Scientist: A phenylalanine followed by two tyrosines marks this site on the ligand-binding domain of a bacterial AraC-type transcription regulator.

The target is: MKSPTTVINLLADLPADSPEEVVSVLLAVPGLRVERIVSTGQASPPGFYYDQPQAEWVAVLAGSADLRFADETEPQHLVAGDAVLIAAHRRHRVDRTESPTIWLAIHFGPDGELVEAG

The starting 63-residue minibinder is: QSRYERVLRVAEKYGISEEEVKAIIENLEGAPEQYIVRSISRYLLGEDASELAEALVDYIQNQ

Predicted starting complex, target first:
Amino acid sequence: MKSPTTVINLLADLPADSPEEVVSVLLAVPGLRVERIVSTGQASPPGFYYDQPQAEWVAVLAGSADLRFADETEPQHLVAGDAVLIAAHRRHRVDRTESPTIWLAIHFGPDGELVEAG
Amino acid sequence: QSRYERVLRVAEKYGISEEEVKAIIENLEGAPEQYIVRSISRYLLGEDASELAEALVDYIQNQ
């Protein structure tokens, strides 16, 4: 007999408020990691930018956030339903998050090429 | 120094050059430990990042 299908609801069972964002790894295989991130008002520390060798596709499932790219003057204001591709090594930070904001983040390695949808 | 040398040895296991290590350290200088760990976890996609993250936390926080 096959194991039962596992169904998760990314908008349910949120962690209690925390001084730090809560990151849950949903899937990890070579070259790909999928995470749920729950922010409760956090922002990146002053002066901190992420700089990652892998690309990241990130969507806001609930709430809102300001995503700032170091190479842009203004932050991107993201609301539920918005998604953005963050290219490898593109420096970025989170200036603000609504409490709660739920993100789905997909990190993927350089073995594949980025391809715009058609 | 001994801590820096440990970072280099661990980084070499993942094909990370000394030039890359210096850039990583510069980017993470002054960051809280959780952001160092998270950044290295993202840097080593699909790999166990714990040894490199520990070495970097130890080096950066004992400067």

Colleague: Every structure and binding change here comes from computation, not measurement.

Scientist: Should the binder mutant L28->E, G46->N bind worse than the start?

Colleague: L28 rests on target F48, and G46 grazes target R33. Predicted binding is about the same, so the start stays. E28 still meets F48, and N46 hydrogen-bonds to the backbone of target V29, but binder R42 trades salt-bridge partners, perhaps offsetting any gain.

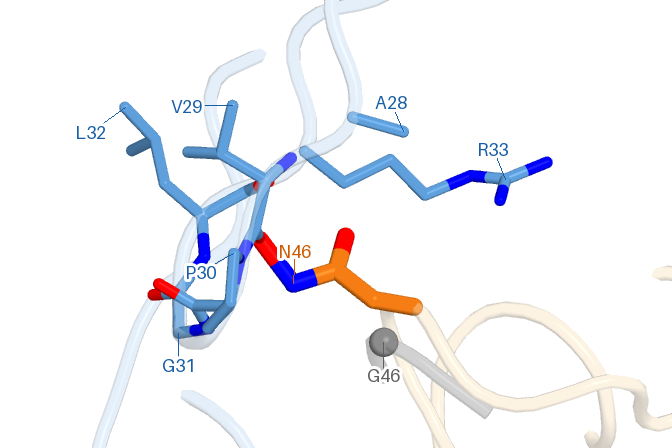
G46->N near target V29 and R33, with the old side chain gray, the new orange and target residues blue. These views use one predicted model apiece and draw its polar contacts as dashes; the text follows the consensus of the predictions, so the two can differ.

Scientist: Does Y43->N with G46->K weaken or strengthen association?

Colleague: Y43 lies against target P53 and makes a backbone hydrogen bond to Q54; G46 skims target R33. The pair greatly weakens predicted association. No reliable pose emerges, so contacts cannot explain why.

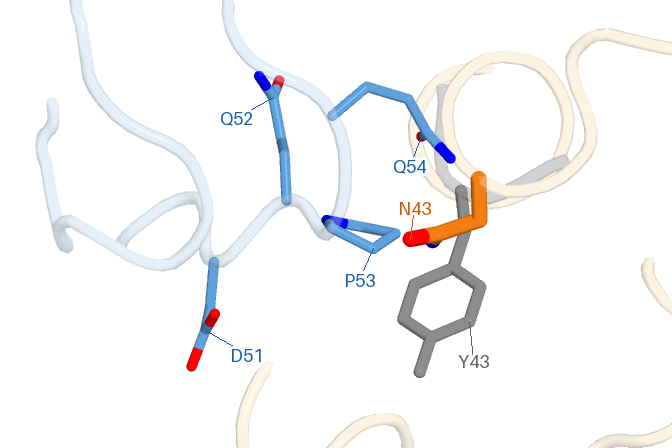
Y43->N beside target P53 and Q54.

Scientist: How would you categorise Q34->E with L45->M?

Colleague: Q34 touches target E20, while L45 nestles among target G31, L32, R33, Q54, H107 and F108. The mutant is modelled as affinity-neutral and is not kept. E34 puts like charge near E20, while M45 retains most of leucine's contacts, suggesting that methionine fits.

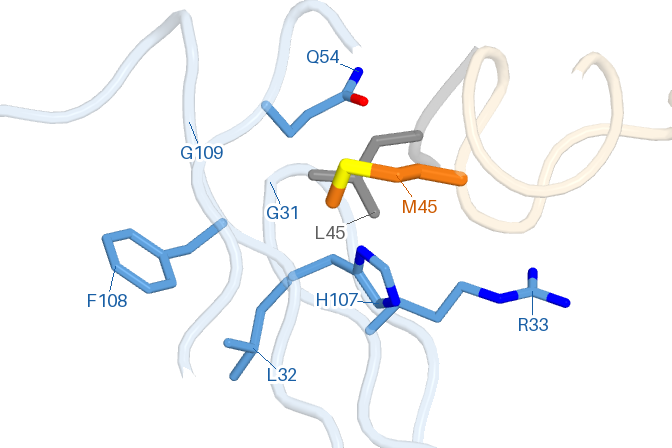
L45->M among target R33, Q54 and H107.

Scientist: Does binding get worse or better with P32->E and Y43->F?

Colleague: P32, in a binder loop, meets target P45, and Y43 meets target P53. Worse, the prediction says, with no dependable pose. Replacing a nonpolar contact with a charge may hurt, but neither mutation is isolated.

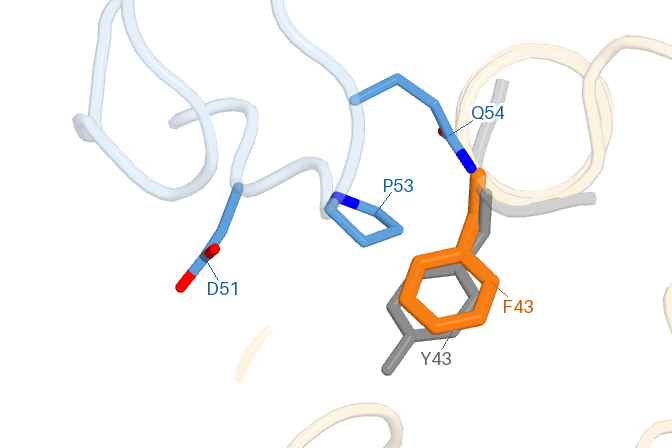
Y43->F near target P53 and Q54, laid onto the earlier design's pose.

Scientist: How do R38->V and Y43->Q affect recognition?

Colleague: Both sit in helix 3, where R38 forms a salt bridge with target E21 and Y43 covers target P53. Predicted recognition suffers. The pose is uncertain, though valine cannot supply that salt bridge.

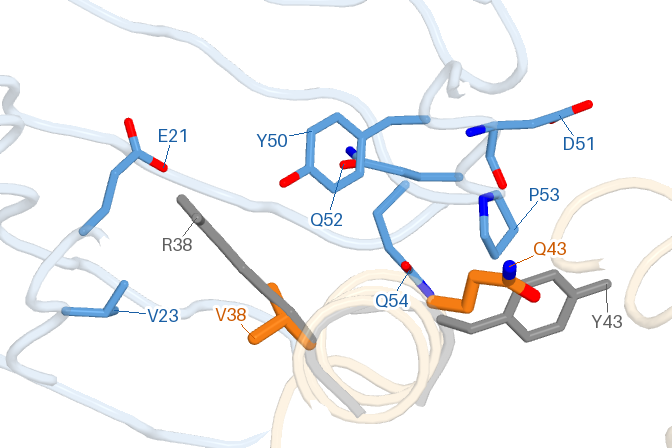
R38->V and Y43->Q near target E21 and P53, laid onto the earlier design's pose.

Scientist: Does R42->H with Y43->P weaken binding?

Colleague: R42 contacts target Y50, Q52 and H107 and pairs with E56; Y43 leans on target P53. Yes, predicted binding falls sharply. There is no trustworthy pose, but proline may disrupt helix 3, and histidine lacks arginine's reach and dependable charge.

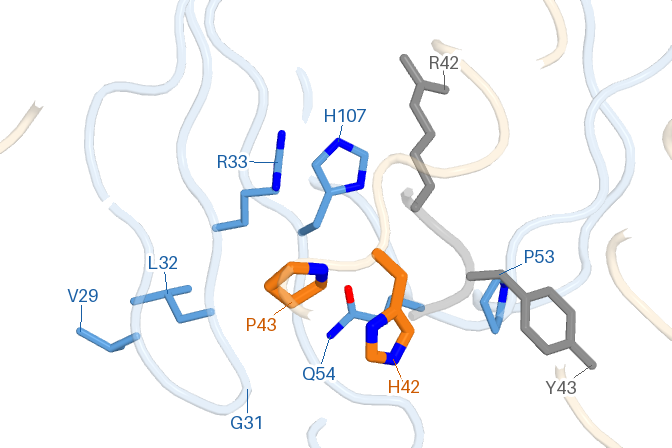
R42->H and Y43->P with target R33, P53, Q54 and H107.

Scientist: Should Y35->M with Y43->F bind worse than the best design so far?

Colleague: Y35, in helix 3, sits against target P45, F48 and Y50, and Y43 against target P53. Yes, it is expected to bind worse. Its placement is unresolved, although that aromatic patch plausibly prefers a ring to methionine.

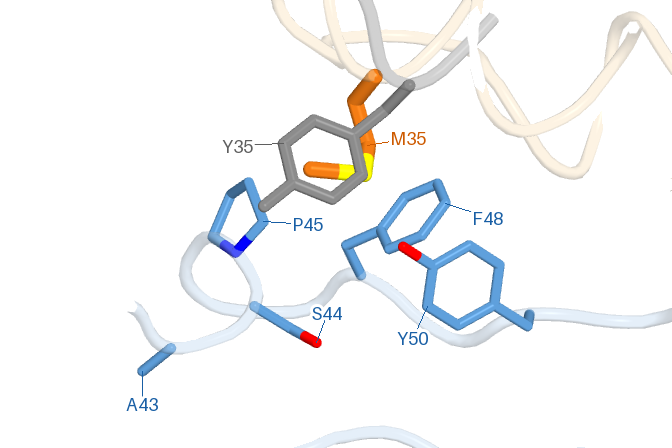
Y35->M beside target P45, F48 and Y50.

Scientist: Do N27->S and L45->M strengthen or weaken association?

Colleague: N27, in helix 2, hydrogen-bonds to target R91 and the Y49 backbone; L45 occupies the pocket by target H107. Neither, by prediction, so the start remains our reference. S27 loses those bonds and M45 keeps most pocket contacts, suggesting that N27's bonds are dispensable here.

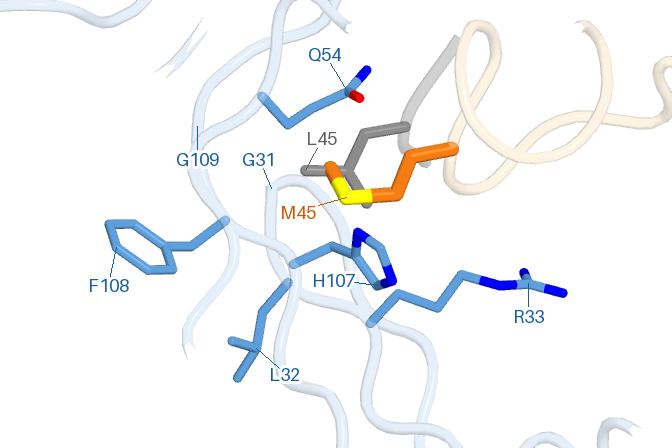
L45->M near target G31, H107 and F108.

Scientist: Is Y35->F with Y43->W affinity-enhancing, reducing or neutral?

Colleague: Y35 touches target P45, F48 and Y50, while Y43 touches target P53 and Q54. It is modelled as strongly enhancing, and becomes the best design so far. F35 adds target Y49, and W43 adds target Q52 and H89. Broader packing probably helps, though the credit cannot be divided.

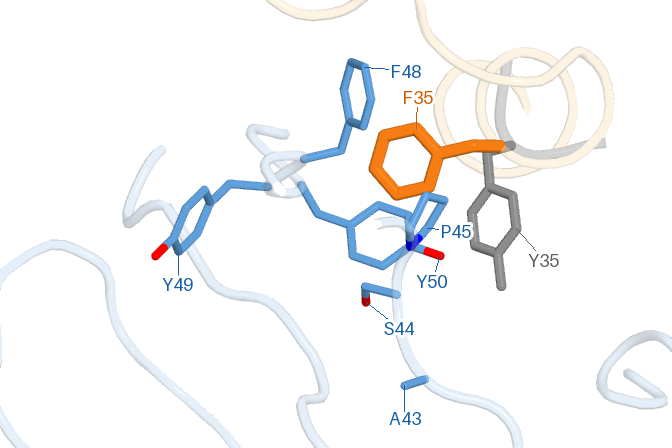
Y35->F among target P45, F48, Y49 and Y50.

Scientist: On that background, is binding better or worse with L28->Y and L45->Y?

Colleague: L28 now only brushes target F48, and L45 fills the pocket by target H107. Much worse, the model predicts, with no convincing pose. Tyrosine may be too bulky at either position.

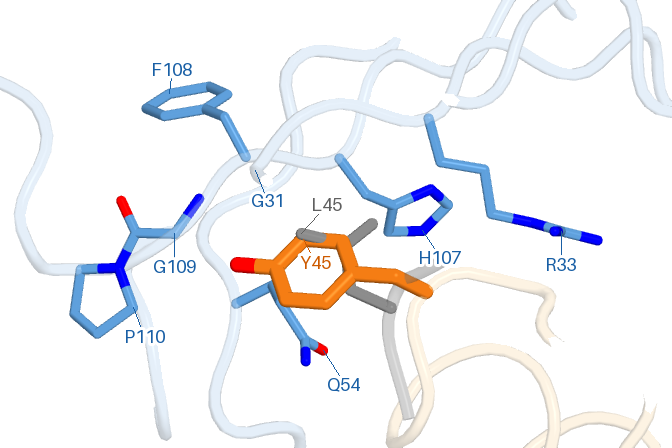
L45->Y near target R33, H107 and F108.

Scientist: What do E29->R and L45->M do to recognition?

Colleague: Loop residue E29 grazes target F48; L45 contacts target G31, R33, Q54, H107 and F108. Predicted recognition improves, and both mutations carry forward. R29 remains peripheral, while M45 loses F108 but gains target L32 and a backbone hydrogen bond to R33. Earlier mutants containing M45 were neutral, so the charge reversal or the new background may matter.

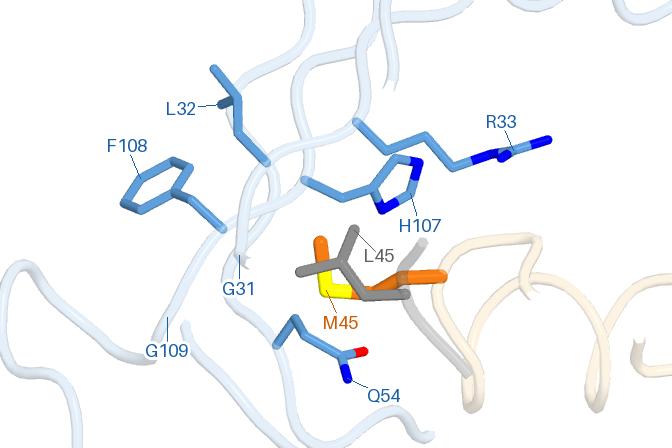
L45->M beside target L32, R33 and H107.

Scientist: Does S39->Q with W43->R weaken binding?

Colleague: S39, in helix 3, hardly reaches target Y50, and W43 spreads over target Q52, P53 and H89. No, predicted binding strengthens, and both are kept. Q39 lies against target Y50 and D51, hydrogen-bonding to the D51 backbone and Q52. R43 retains target P53 and the backbone bond to Q54. Glutamine's longer reach plausibly bridges a gap that serine leaves.

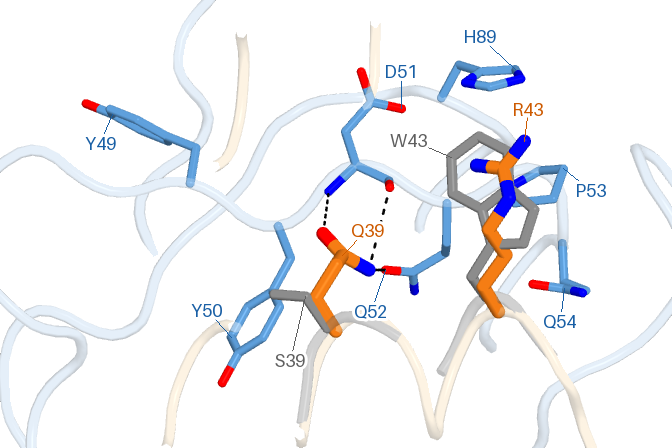
S39->Q and W43->R along target Y50, D51, Q52 and P53.

Scientist: Should R38->S with R43->Y bind worse than that design?

Colleague: R38 now contacts target V23 and Y50 and pairs with target E35; R43 rests on target P53. Yes, it is predicted to bind worse. S38 hydrogen-bonds to Y50 but gives up the packing and salt bridge, and binder Q39 loses its bond to target Q52. Y43 preserves R43's contacts, so shortening R38 seems the likelier cause.

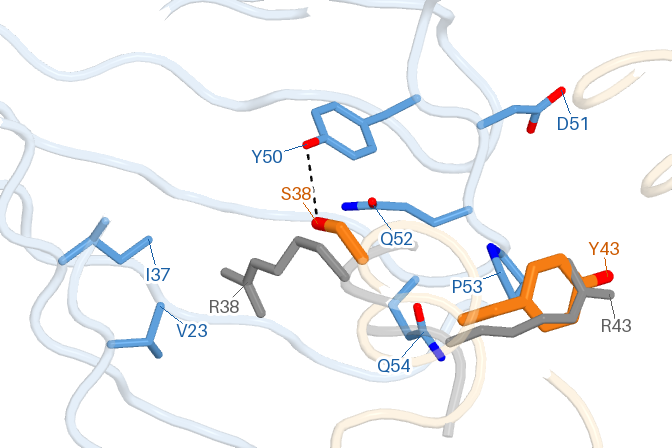
R38->S and R43->Y near target V23, Y50 and P53.

Scientist: Do A31->I and F35->L weaken or strengthen association?

Colleague: Loop residue A31 touches target F48, and F35 meets target P45, F48, Y49 and Y50. Computed association weakens greatly. I31 keeps F48, but L35 loses Y49, and binder P32 comes away from target P45 and F48. A bulkier loop residue and a missing ring may together spoil the fit.

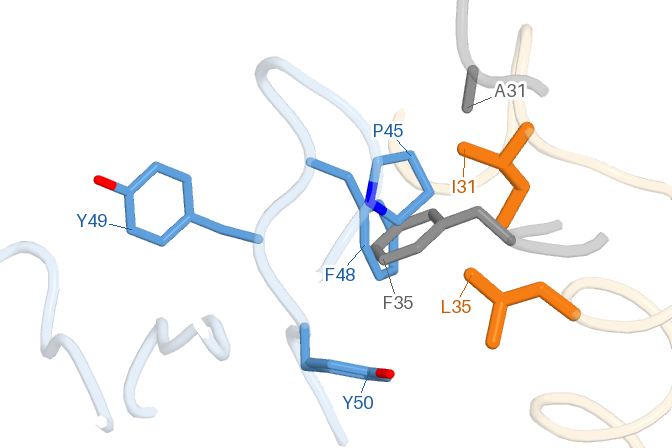
A31->I and F35->L beside target P45, F48, Y49 and Y50.

Scientist: Which category fits R42->K with M45->N?

Colleague: R42 contacts target Y50 and H107, hydrogen-bonds to Q52 and H92, and pairs with E56. M45 lies among target G31, L32, Q54 and H107. Strongly affinity-reducing, by prediction. K42 keeps the salt bridge but loses H92 and H107, while N45 retains only Q54. Binder Q39 and R43 also lose hydrogen bonds. Charge alone seems insufficient, and a short polar side chain probably fills the pocket poorly.

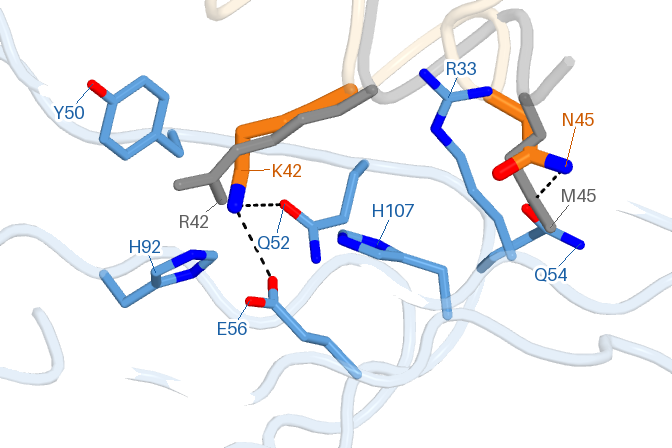
R42->K and M45->N with target Q54, E56, H92 and H107.

Scientist: Does binding get better or worse with Q39->F and R43->L?

Colleague: Q39 hydrogen-bonds to target D51 and Q52, and R43 engages target P53 and Q54. Far worse, in the model. No pose is reliable, but phenylalanine cannot reproduce glutamine's side-chain hydrogen bonds.

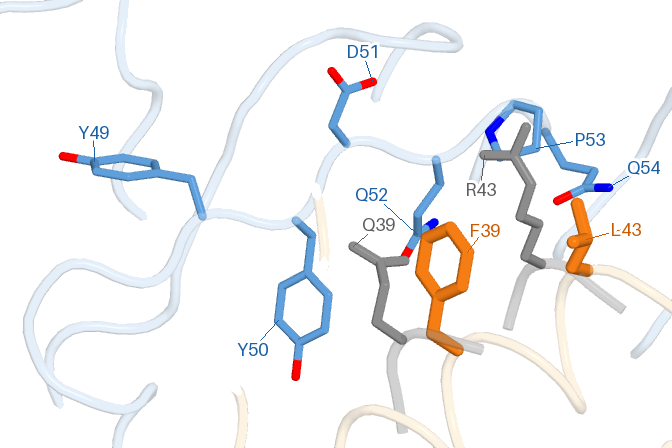
Q39->F and R43->L near target D51, Q52 and P53.

Scientist: Which design is best overall?

Colleague: The one carrying E29->R, Y35->F, S39->Q, Y43->R and L45->M, predicted to bind far better than the start, with a confidently modelled interface.

Its sequence is: QSRYERVLRVAEKYGISEEEVKAIIENLRGAPEQFIVRQISRRLMGEDASELAEALVDYIQNQ

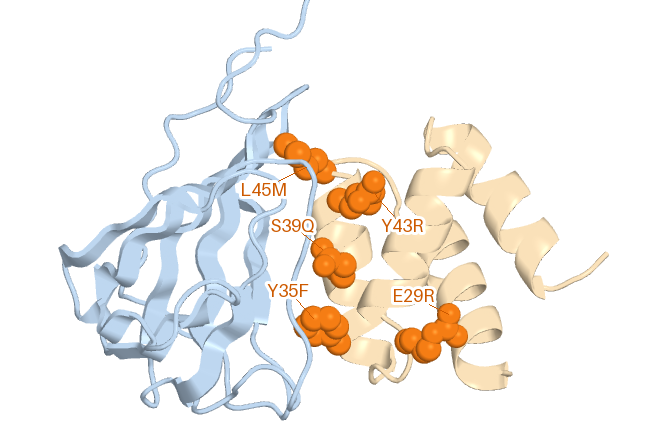
The final complex, with the target pale blue, the binder pale orange and changed side chains as orange spheres.

Scientist: So what does this target want from a binder?

Colleague: The predictions favor an interface carried by helix 3 and its flanking loops. Binder F35, supported by small A31 and P32, gives nonpolar packing around target P45 and F48. Long polar side chains follow: R38 for target E35, Q39 for target D51 and Q52, and R42 for target Q52, E56 and H92. Position 43 accommodates tyrosine, tryptophan or arginine over target P53, and position 45 suits methionine or leucine beside target H107.

Because the mutations come in pairs, individual blame is tentative. Still, the predictions favor avoiding loss of the ring at binder position 35, shortening R38, replacing R42, putting phenylalanine at 39 or proline in helix 3, and placing tyrosine or asparagine at 45.